The target is a nuclease from Burkholderiales, or possibly one domain of it: MAALVWPAASHAWPARVQRVADGDTVWVQRLHITAPPGKPQLVRLQGIDAPEGCQAGGDAATQALRARVLNEVVELTPLGDDVHGRLLARVHLGGHDVGRDLVLQGLAWSYRYKGDPGPYAAEEAAARQARRGLFAAGAPEPQPPRAFRQQHGRCVYQHGHPQQRP

The starting design is a minibinder of 81 residues: MIEILKTIIKILKIMQLILRTIYRALEAIKNAIKDSDPELAEKLEEIMQKIHKLFIKAVALKLHVEKKLKKEEEKAEEEEQ

Predicted structure:
Amino acid sequence: MAALVWPAASHAWPARVQRVADGDTVWVQRLHITAPPGKPQLVRLQGIDAPEGCQAGGDAATQALRARVLNEVVELTPLGDDVHGRLLARVHLGGHDVGRDLVLQGLAWSYRYKGDPGPYAAEEAAARQARRGLFAAGAPEPQPPRAFRQQHGRCVYQHGHPQQRP
Amino acid sequence: MIEILKTIIKILKIMQLILRTIYRALEAIKNAIKDSDPELAEKLEEIMQKIHKLFIKAVALKLHVEKKLKKEEEKAEEEEQ
């Protein structure tokens, strides 16, 4: 009896990526065989932390994610909601972990919390060693996105383009 | 090339309808017999999961073909200008 009480959040489900908001956040519509696609819902890629859209590296991360997943069918493995009510999920496209690939390419950091280097620490280290993206030679690495938000606030969108607050 | 892509999209829409219809029929049978023949119900569920995967693949392919069609239509418009 107790072994039959598994959280539904452990099951992956297919969705179409309707829009890419930034380098770690997408809007998806869940696909159903017996019903129309679900209402768009906001999904944060679990385990990564991409630059803010108005931060250095943010446009590159956003465009790379957009090129990879926009209007594609992905598999979402839900892992819960964050404090903002966004669905936290691992995202796979064609069997590949999209978040892992972004970190490996130097387009995002592994999500760090209280000394935990996060699920993609090895991929981040590889991207640093290869000097990819955020870690490119000849430029300082951008500050972590949390620090950027604390210093500059959230991005403001003018004509669809993210801008820093004055 | 545009008409071929449109034909593929139509075929994929029909395929999705057929797969959905079969899925619903098997689901109804599975639910009707799940208490009296749980082994057959489980086998029906296994087939239903394969149909679901094929339906999702058909959706993904249709989206891909629609993207190609849009590009071909835009290309033809630009060449006409």

The site combines a target loop, running from Leu31 through His32 and Ile33 to Thr34, with strands that carry Pro14, Arg16, Asn71, Glu72 and Val73. The binder's first helix meets the loop through Arg20, Tyr23 and Arg24. Its second helix lays His52, Phe55, Ile56, Ala60 and Leu63 across the loop and strands.

Every structure and effect here comes from a computed prediction of the interface, with nothing measured. Each variant is built on the best design so far, called the current lead, and compared with it.

## Variant 1: Arg24Asp

Q: What does reversing a charge with Arg24Asp do?

A: The predicted effect is strongly negative. Arg24 rests against the target's Thr34 and hydrogen bonds to its backbone, while aspartate hardly reaches that residue. A short, acidic side chain seems poorly suited to spanning this gap.

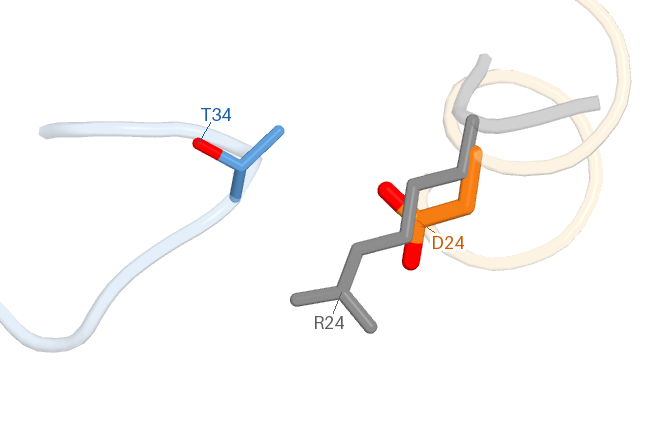
Arg24Asp beside the target's Thr34, with the old side chain in gray, the new one in orange and the target in blue. In every panel, a dashed line is a polar contact in that particular model; the description keeps to bonds found in a majority of the models.

## Variant 2: Arg20Ala and Leu63Thr

Q: How does the binder respond to Arg20Ala with Leu63Thr?

A: With a large negative predicted effect. In the starting design, Arg20 lies against the target's Ile33 and hydrogen bonds to its backbone, and Leu63 meets the target's Arg16. Alanine's side chain cannot make that bond, and threonine offers less nonpolar surface than leucine. Either could matter, but the variant cannot be placed reliably on the target.

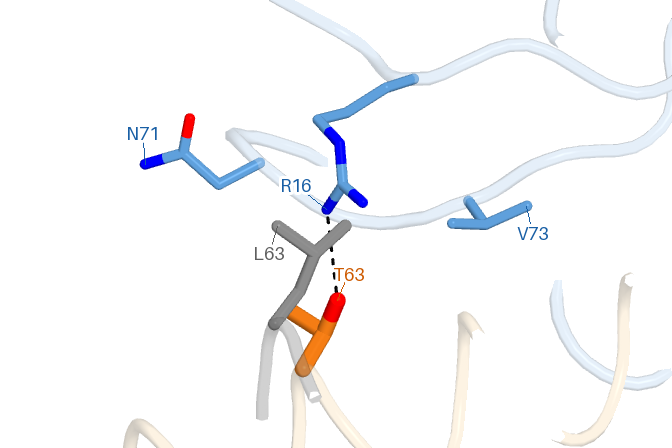
Leu63Thr near the target's Arg16, Asn71 and Val73.

## Variant 3: Arg24Asn and Ile56Tyr

Q: What about Arg24Asn together with Ile56Tyr?

A: The prediction is sharply negative, and the way the two proteins meet becomes uncertain. Asparagine may be too short to reach the target's Thr34, while tyrosine may crowd the spot where Ile56 fits against the target's Pro14 and Leu31.

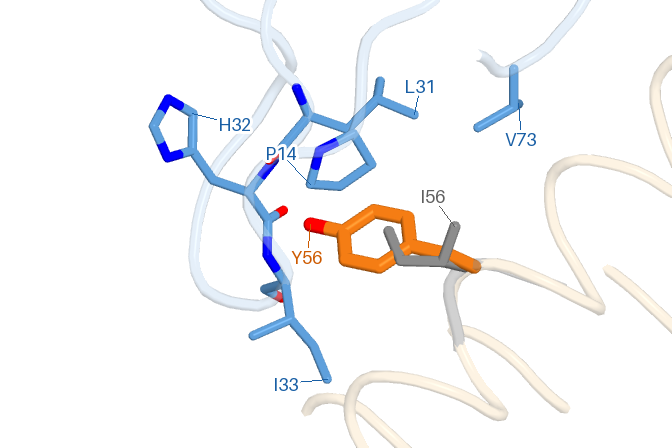
Ile56Tyr with the target's Pro14, Leu31, His32, Ile33 and Val73.

## Variant 4: Arg24Lys and His64Arg

Q: What follows from pairing Arg24Lys with His64Arg?

A: The predicted effect is positive, and both mutations enter the current lead. Lys24 stays against the target's Thr34, though without arginine's backbone hydrogen bond. His64 has no consistent partner, whereas Arg64 forms a salt bridge with the target's Glu72. That new pairing of opposite charges is a plausible source of the gain, although neither mutation is tested alone.

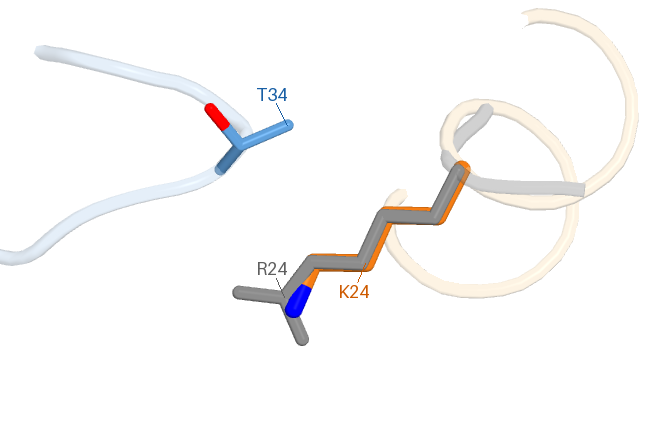
Arg24Lys next to the target's Thr34.

## Variant 5: His52Tyr and Phe55Gln

Q: How do His52Tyr and Phe55Gln fare on the second helix?

A: Their predicted effect is heavily negative. In the current lead, His52 and Phe55 both lean on the target's Ile33, and His52 also meets the target's Pro14. No dependable arrangement emerges for the variant. Polar glutamine may be a poor cover for an isoleucine, but this pair alone cannot separate the two changes.

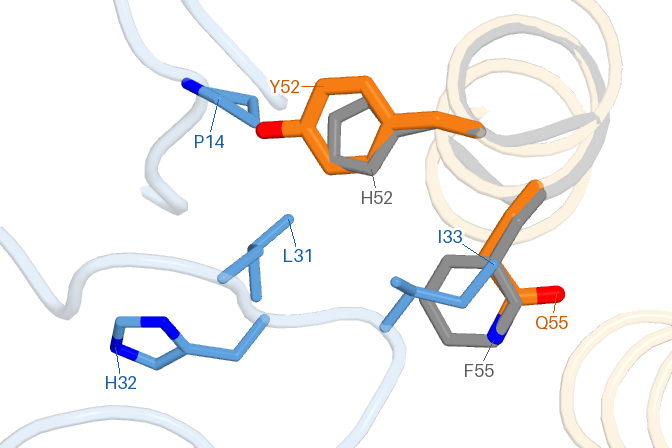
His52Tyr and Phe55Gln, overlaid on the earlier design's pose, with the target's Pro14, Leu31, His32 and Ile33.

## Variant 6: Lys24Asn and Ala60Leu

Q: What happens with Lys24Asn and Ala60Leu?

A: The predicted effect is negative by a wide margin, and the new contacts cannot be trusted. Ala60 sits against the target's Val73, where leucine may not have room. Asparagine may also give up the contact that Lys24 makes with the target's Thr34.

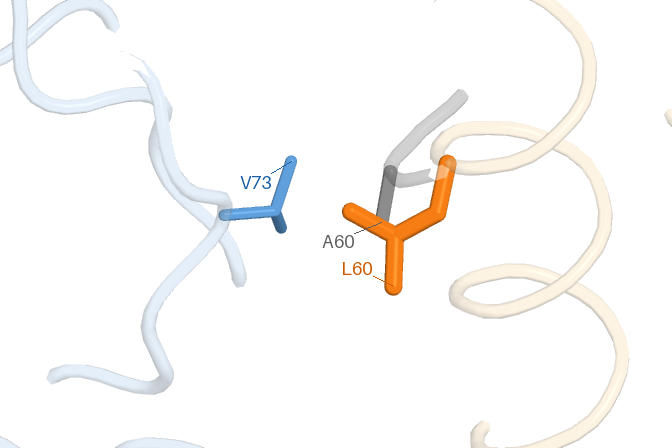
Ala60Leu beside the target's Val73.

## Variant 7: Ile51Met and His52Tyr

Q: What if His52Tyr comes with Ile51Met?

A: The predicted effect is about neutral, so the current lead stays. Tyr52 covers the target's Pro14 and Ile33 as histidine does, and binder position 51 only grazes Ile33 with either side chain. Since tyrosine is tolerated here, Phe55Gln becomes the likelier cause of the loss in variant 5.

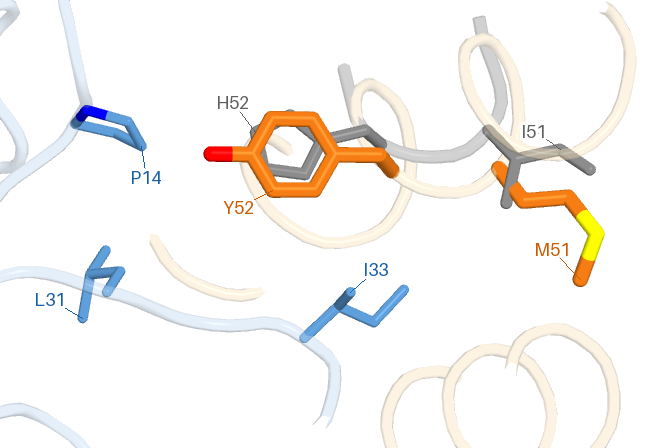
His52Tyr and Ile51Met near the target's Pro14, Leu31 and Ile33.

## Variant 8: Arg64Trp and Lys67Tyr

Q: What comes of adding aromatic rings through Arg64Trp and Lys67Tyr?

A: A strongly negative predicted effect. In the current lead, Arg64 and Lys67 both form salt bridges with the target's Glu72. The variant has no reliable modelled position, possibly because uncharged rings cannot replace that attraction to the carboxylate.

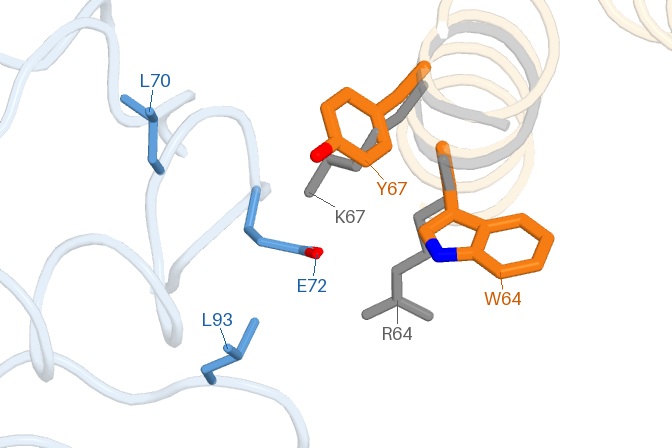
Lys67Tyr and Arg64Trp, overlaid on the earlier design's pose, with the target's Leu70, Glu72 and Leu93.

## Variant 9: Phe55Glu and Lys67Phe

Q: Where do Phe55Glu and Lys67Phe take the design?

A: The predicted effect is steeply negative, with the binder's placement left in doubt. One mutation puts a charge where a ring covers the target's nonpolar Ile33. The other puts a ring where a charge pairs with the target's Glu72. Both look like chemical mismatches, though their shares of the loss are unknown.

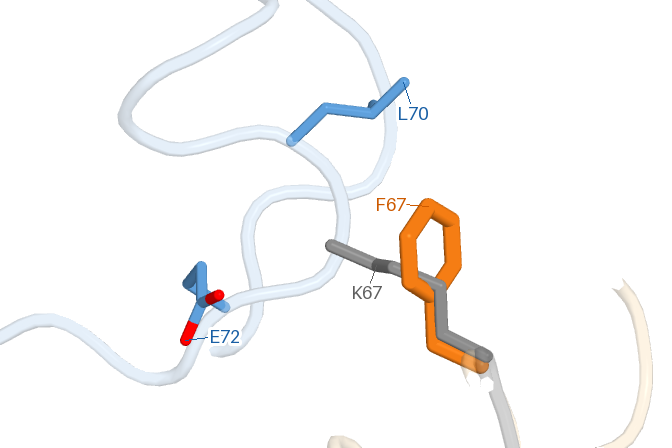
Lys67Phe, overlaid on the earlier design's pose, near the target's Leu70 and Glu72.

## Variant 10: Arg20Phe and Arg64Lys

Q: What is the effect of Arg20Phe with Arg64Lys?

A: It is predicted to be negative. Lys64 keeps the salt bridge to the target's Glu72. Phe20 still touches the target's Ile33 but loses the backbone hydrogen bond, and the binder's Lys24 comes away from the target's Thr34. The binder's His52 gains a contact with the target's His32 and a hydrogen bond to the Ile33 backbone, apparently without making up the difference.

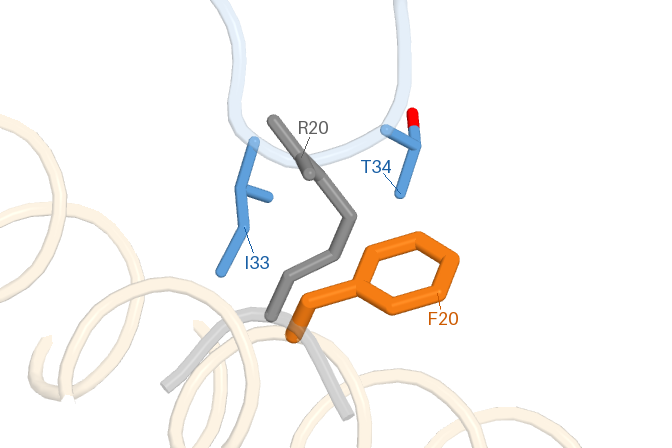
Arg20Phe beside the target's Ile33 and Thr34.

## Variant 11: Arg20Lys and Leu63Phe

Q: How does Arg20Lys combine with Leu63Phe?

A: The pair has a negative predicted effect. Lys20 meets the target's Thr34 instead of Ile33 and lacks the backbone bond, so charge alone does not seem to reproduce arginine's role. Leu63 touches the target's Arg16 and Asn71 in the current lead, while Phe63 touches Arg16 and Val73. The binder's Lys67 also loses its salt bridge to the target's Glu72.

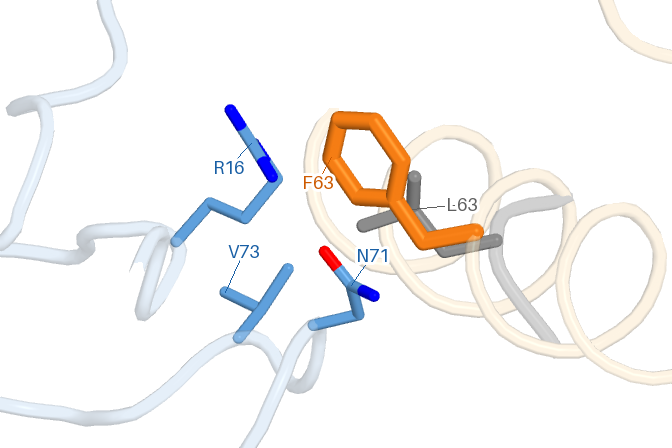
Leu63Phe with the target's Arg16, Asn71 and Val73.

## Variant 12: Tyr23Phe and Ala60Thr

Q: What do Tyr23Phe and Ala60Thr do together?

A: The predicted effect comes out negative. Phe23 keeps tyrosine's contacts with the target's Ile33 and Thr34, and Thr60 keeps alanine's with the target's Val73. One hydroxyl is removed and another added, but the contacts do not explain the loss.

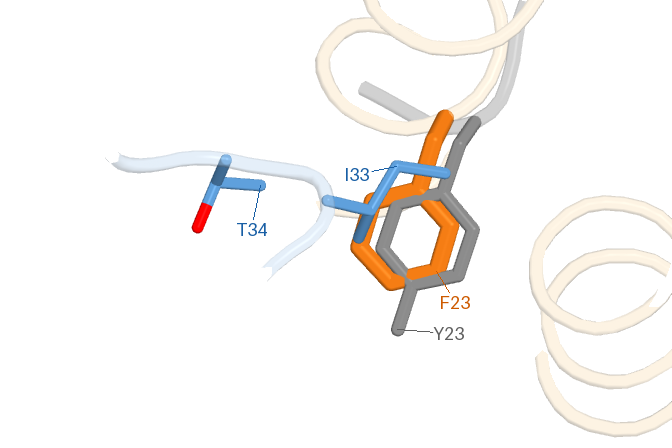
Tyr23Phe next to the target's Ile33 and Thr34.

## Variant 13: Asp37Asn and Val59Ile

Q: How does the design respond to Asp37Asn and Val59Ile?

A: The predicted effect is positive, making this the current lead. Val59 only brushes the target's Leu31 and Val73, whereas isoleucine, one carbon larger, settles against Leu31. Binder position 37 lies in a loop and has no lasting target contact before or after. Closer hydrophobic packing is the likelier explanation, though the mutations are tested and carried forward together.

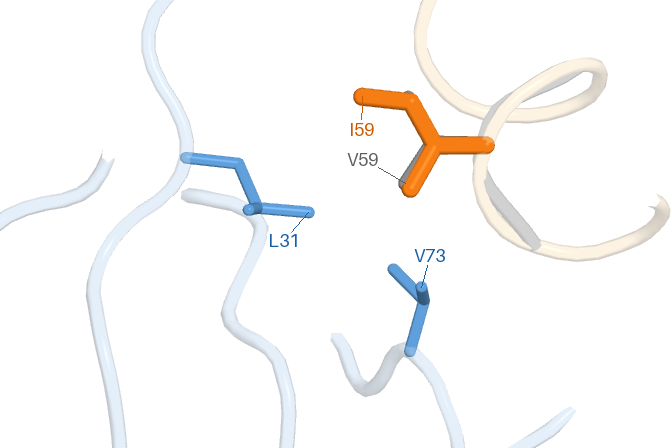
Val59Ile near the target's Leu31 and Val73.

## Variant 14: His52Phe

Q: What does His52Phe do on its own?

A: It has a positive predicted effect and joins the current lead. Phe52 retains the contacts with the target's Pro14 and Ile33 and adds one with the target's His32. A fully nonpolar ring seems to suit this patch. Tyrosine brings no gain in variant 7, perhaps because of its hydroxyl, although the surrounding sequence differs there too.

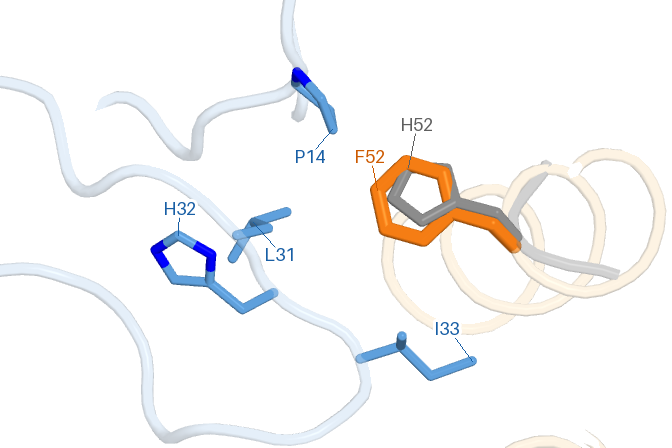
His52Phe with the target's Pro14, Leu31, His32 and Ile33.

## Variant 15: Arg20Ser and Ile59Arg

Q: What if Arg20Ser removes one arginine and Ile59Arg adds another?

A: The predicted effect is large and negative. Ser20 scarcely reaches the target's Ile33 and makes no bond to its backbone. Arg59 still lies against the target's Leu31, but brings a charge to a nonpolar contact, which may be costly. The binder's Leu63 also loses touch with the target's Asn71.

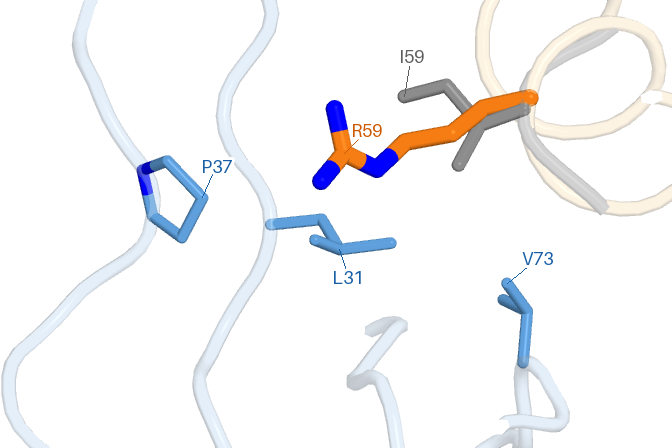
Ile59Arg near the target's Leu31, Pro37 and Val73.

## Variant 16: Ile59Ala and Leu63Pro

Q: How do Ile59Ala and Leu63Pro play out?

A: The prediction is strongly negative. Ala59 makes a backbone hydrogen bond with the target's Arg16 but gives up the packing against the target's Leu31. Pro63 only skims Arg16 and leaves the target's Asn71, and the salt bridge from the binder's Lys67 to the target's Glu72 disappears. Proline lacks the amide hydrogen that helices rely on, so it may also distort this stretch.

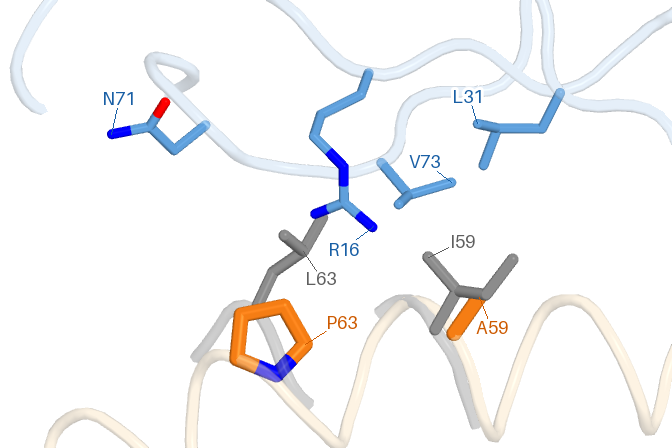
Leu63Pro and Ile59Ala with the target's Arg16, Leu31, Asn71 and Val73.

## Variant 17: Lys24Asn and Leu63Phe

Q: What results from combining Lys24Asn and Leu63Phe?

A: A sharply negative predicted effect. Asn24 has only a glancing contact with the target's Thr34, and Phe63 again trades the target's Asn71 for Val73 while staying on Arg16. Every variant with a short side chain at binder position 24 fares badly, which suggests that reach matters, though only Arg24Asp tests it alone.

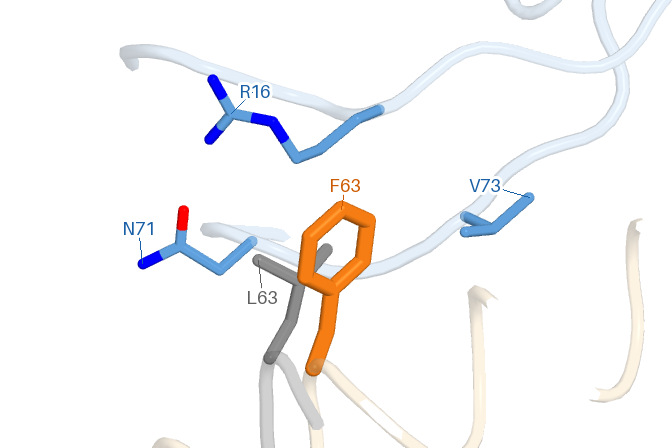
Leu63Phe beside the target's Arg16, Asn71 and Val73.

## Variant 18: Gln16Glu and Leu17Met

Q: What about Gln16Glu and Leu17Met on the first helix?

A: The predicted effect is essentially neutral, and neither is kept. These binder positions make no sustained contact with the target in either form, which probably explains their tolerance.

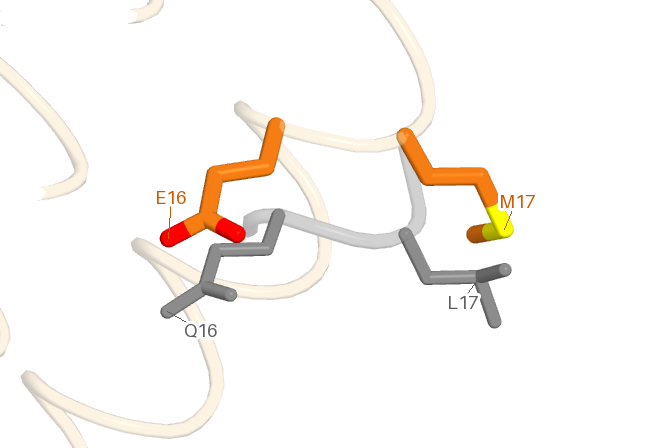
Gln16Glu and Leu17Met, with no target residue close enough to be drawn.

## What this target wants

The best design overall is variant 14, which carries Arg24Lys, Asp37Asn, His52Phe, Val59Ile and His64Arg. Against the start, their combined predicted effect is strongly positive, and the interface is modelled with confidence.

Its sequence is: MIEILKTIIKILKIMQLILRTIYKALEAIKNAIKDSNPELAEKLEEIMQKIFKLFIKAIALKLRVEKKLKKEEEKAEEEEQ

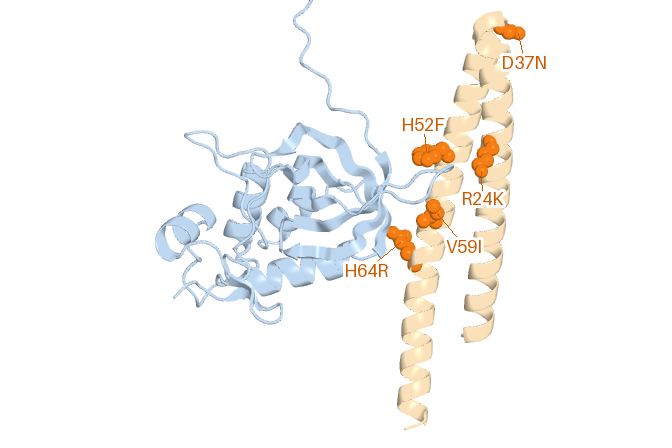
The whole final complex, with the target in pale blue, the binder in pale orange and the side chains that differ from the start as orange spheres.

At the target's Ile33 and Thr34, the predictions favor long side chains from the binder's first helix: Arg20 to hydrogen bond with the loop backbone, Tyr23 to lie across both residues, and Lys24 to reach Thr34.

From the second helix they favor a nonpolar face. Phe52 and Phe55 cover the target's Ile33, Ile56 meets its Pro14 and Leu31, and Ile59 adds packing on Leu31. Small Ala60 fits against the target's Val73, and Leu63 against its Arg16 and Asn71. Beyond that face, the positive charges of Arg64 and Lys67 pair with the target's Glu72.

The warnings come mostly from paired mutations, so they are less certain position by position. On the binder, the predictions argue against replacing Arg20, shortening position 24 to aspartate or asparagine, putting polar or charged groups at 55 or 59, adding bulk at 56, 60 or 63, placing proline in the second helix, and removing the positive charges that face the target's Glu72.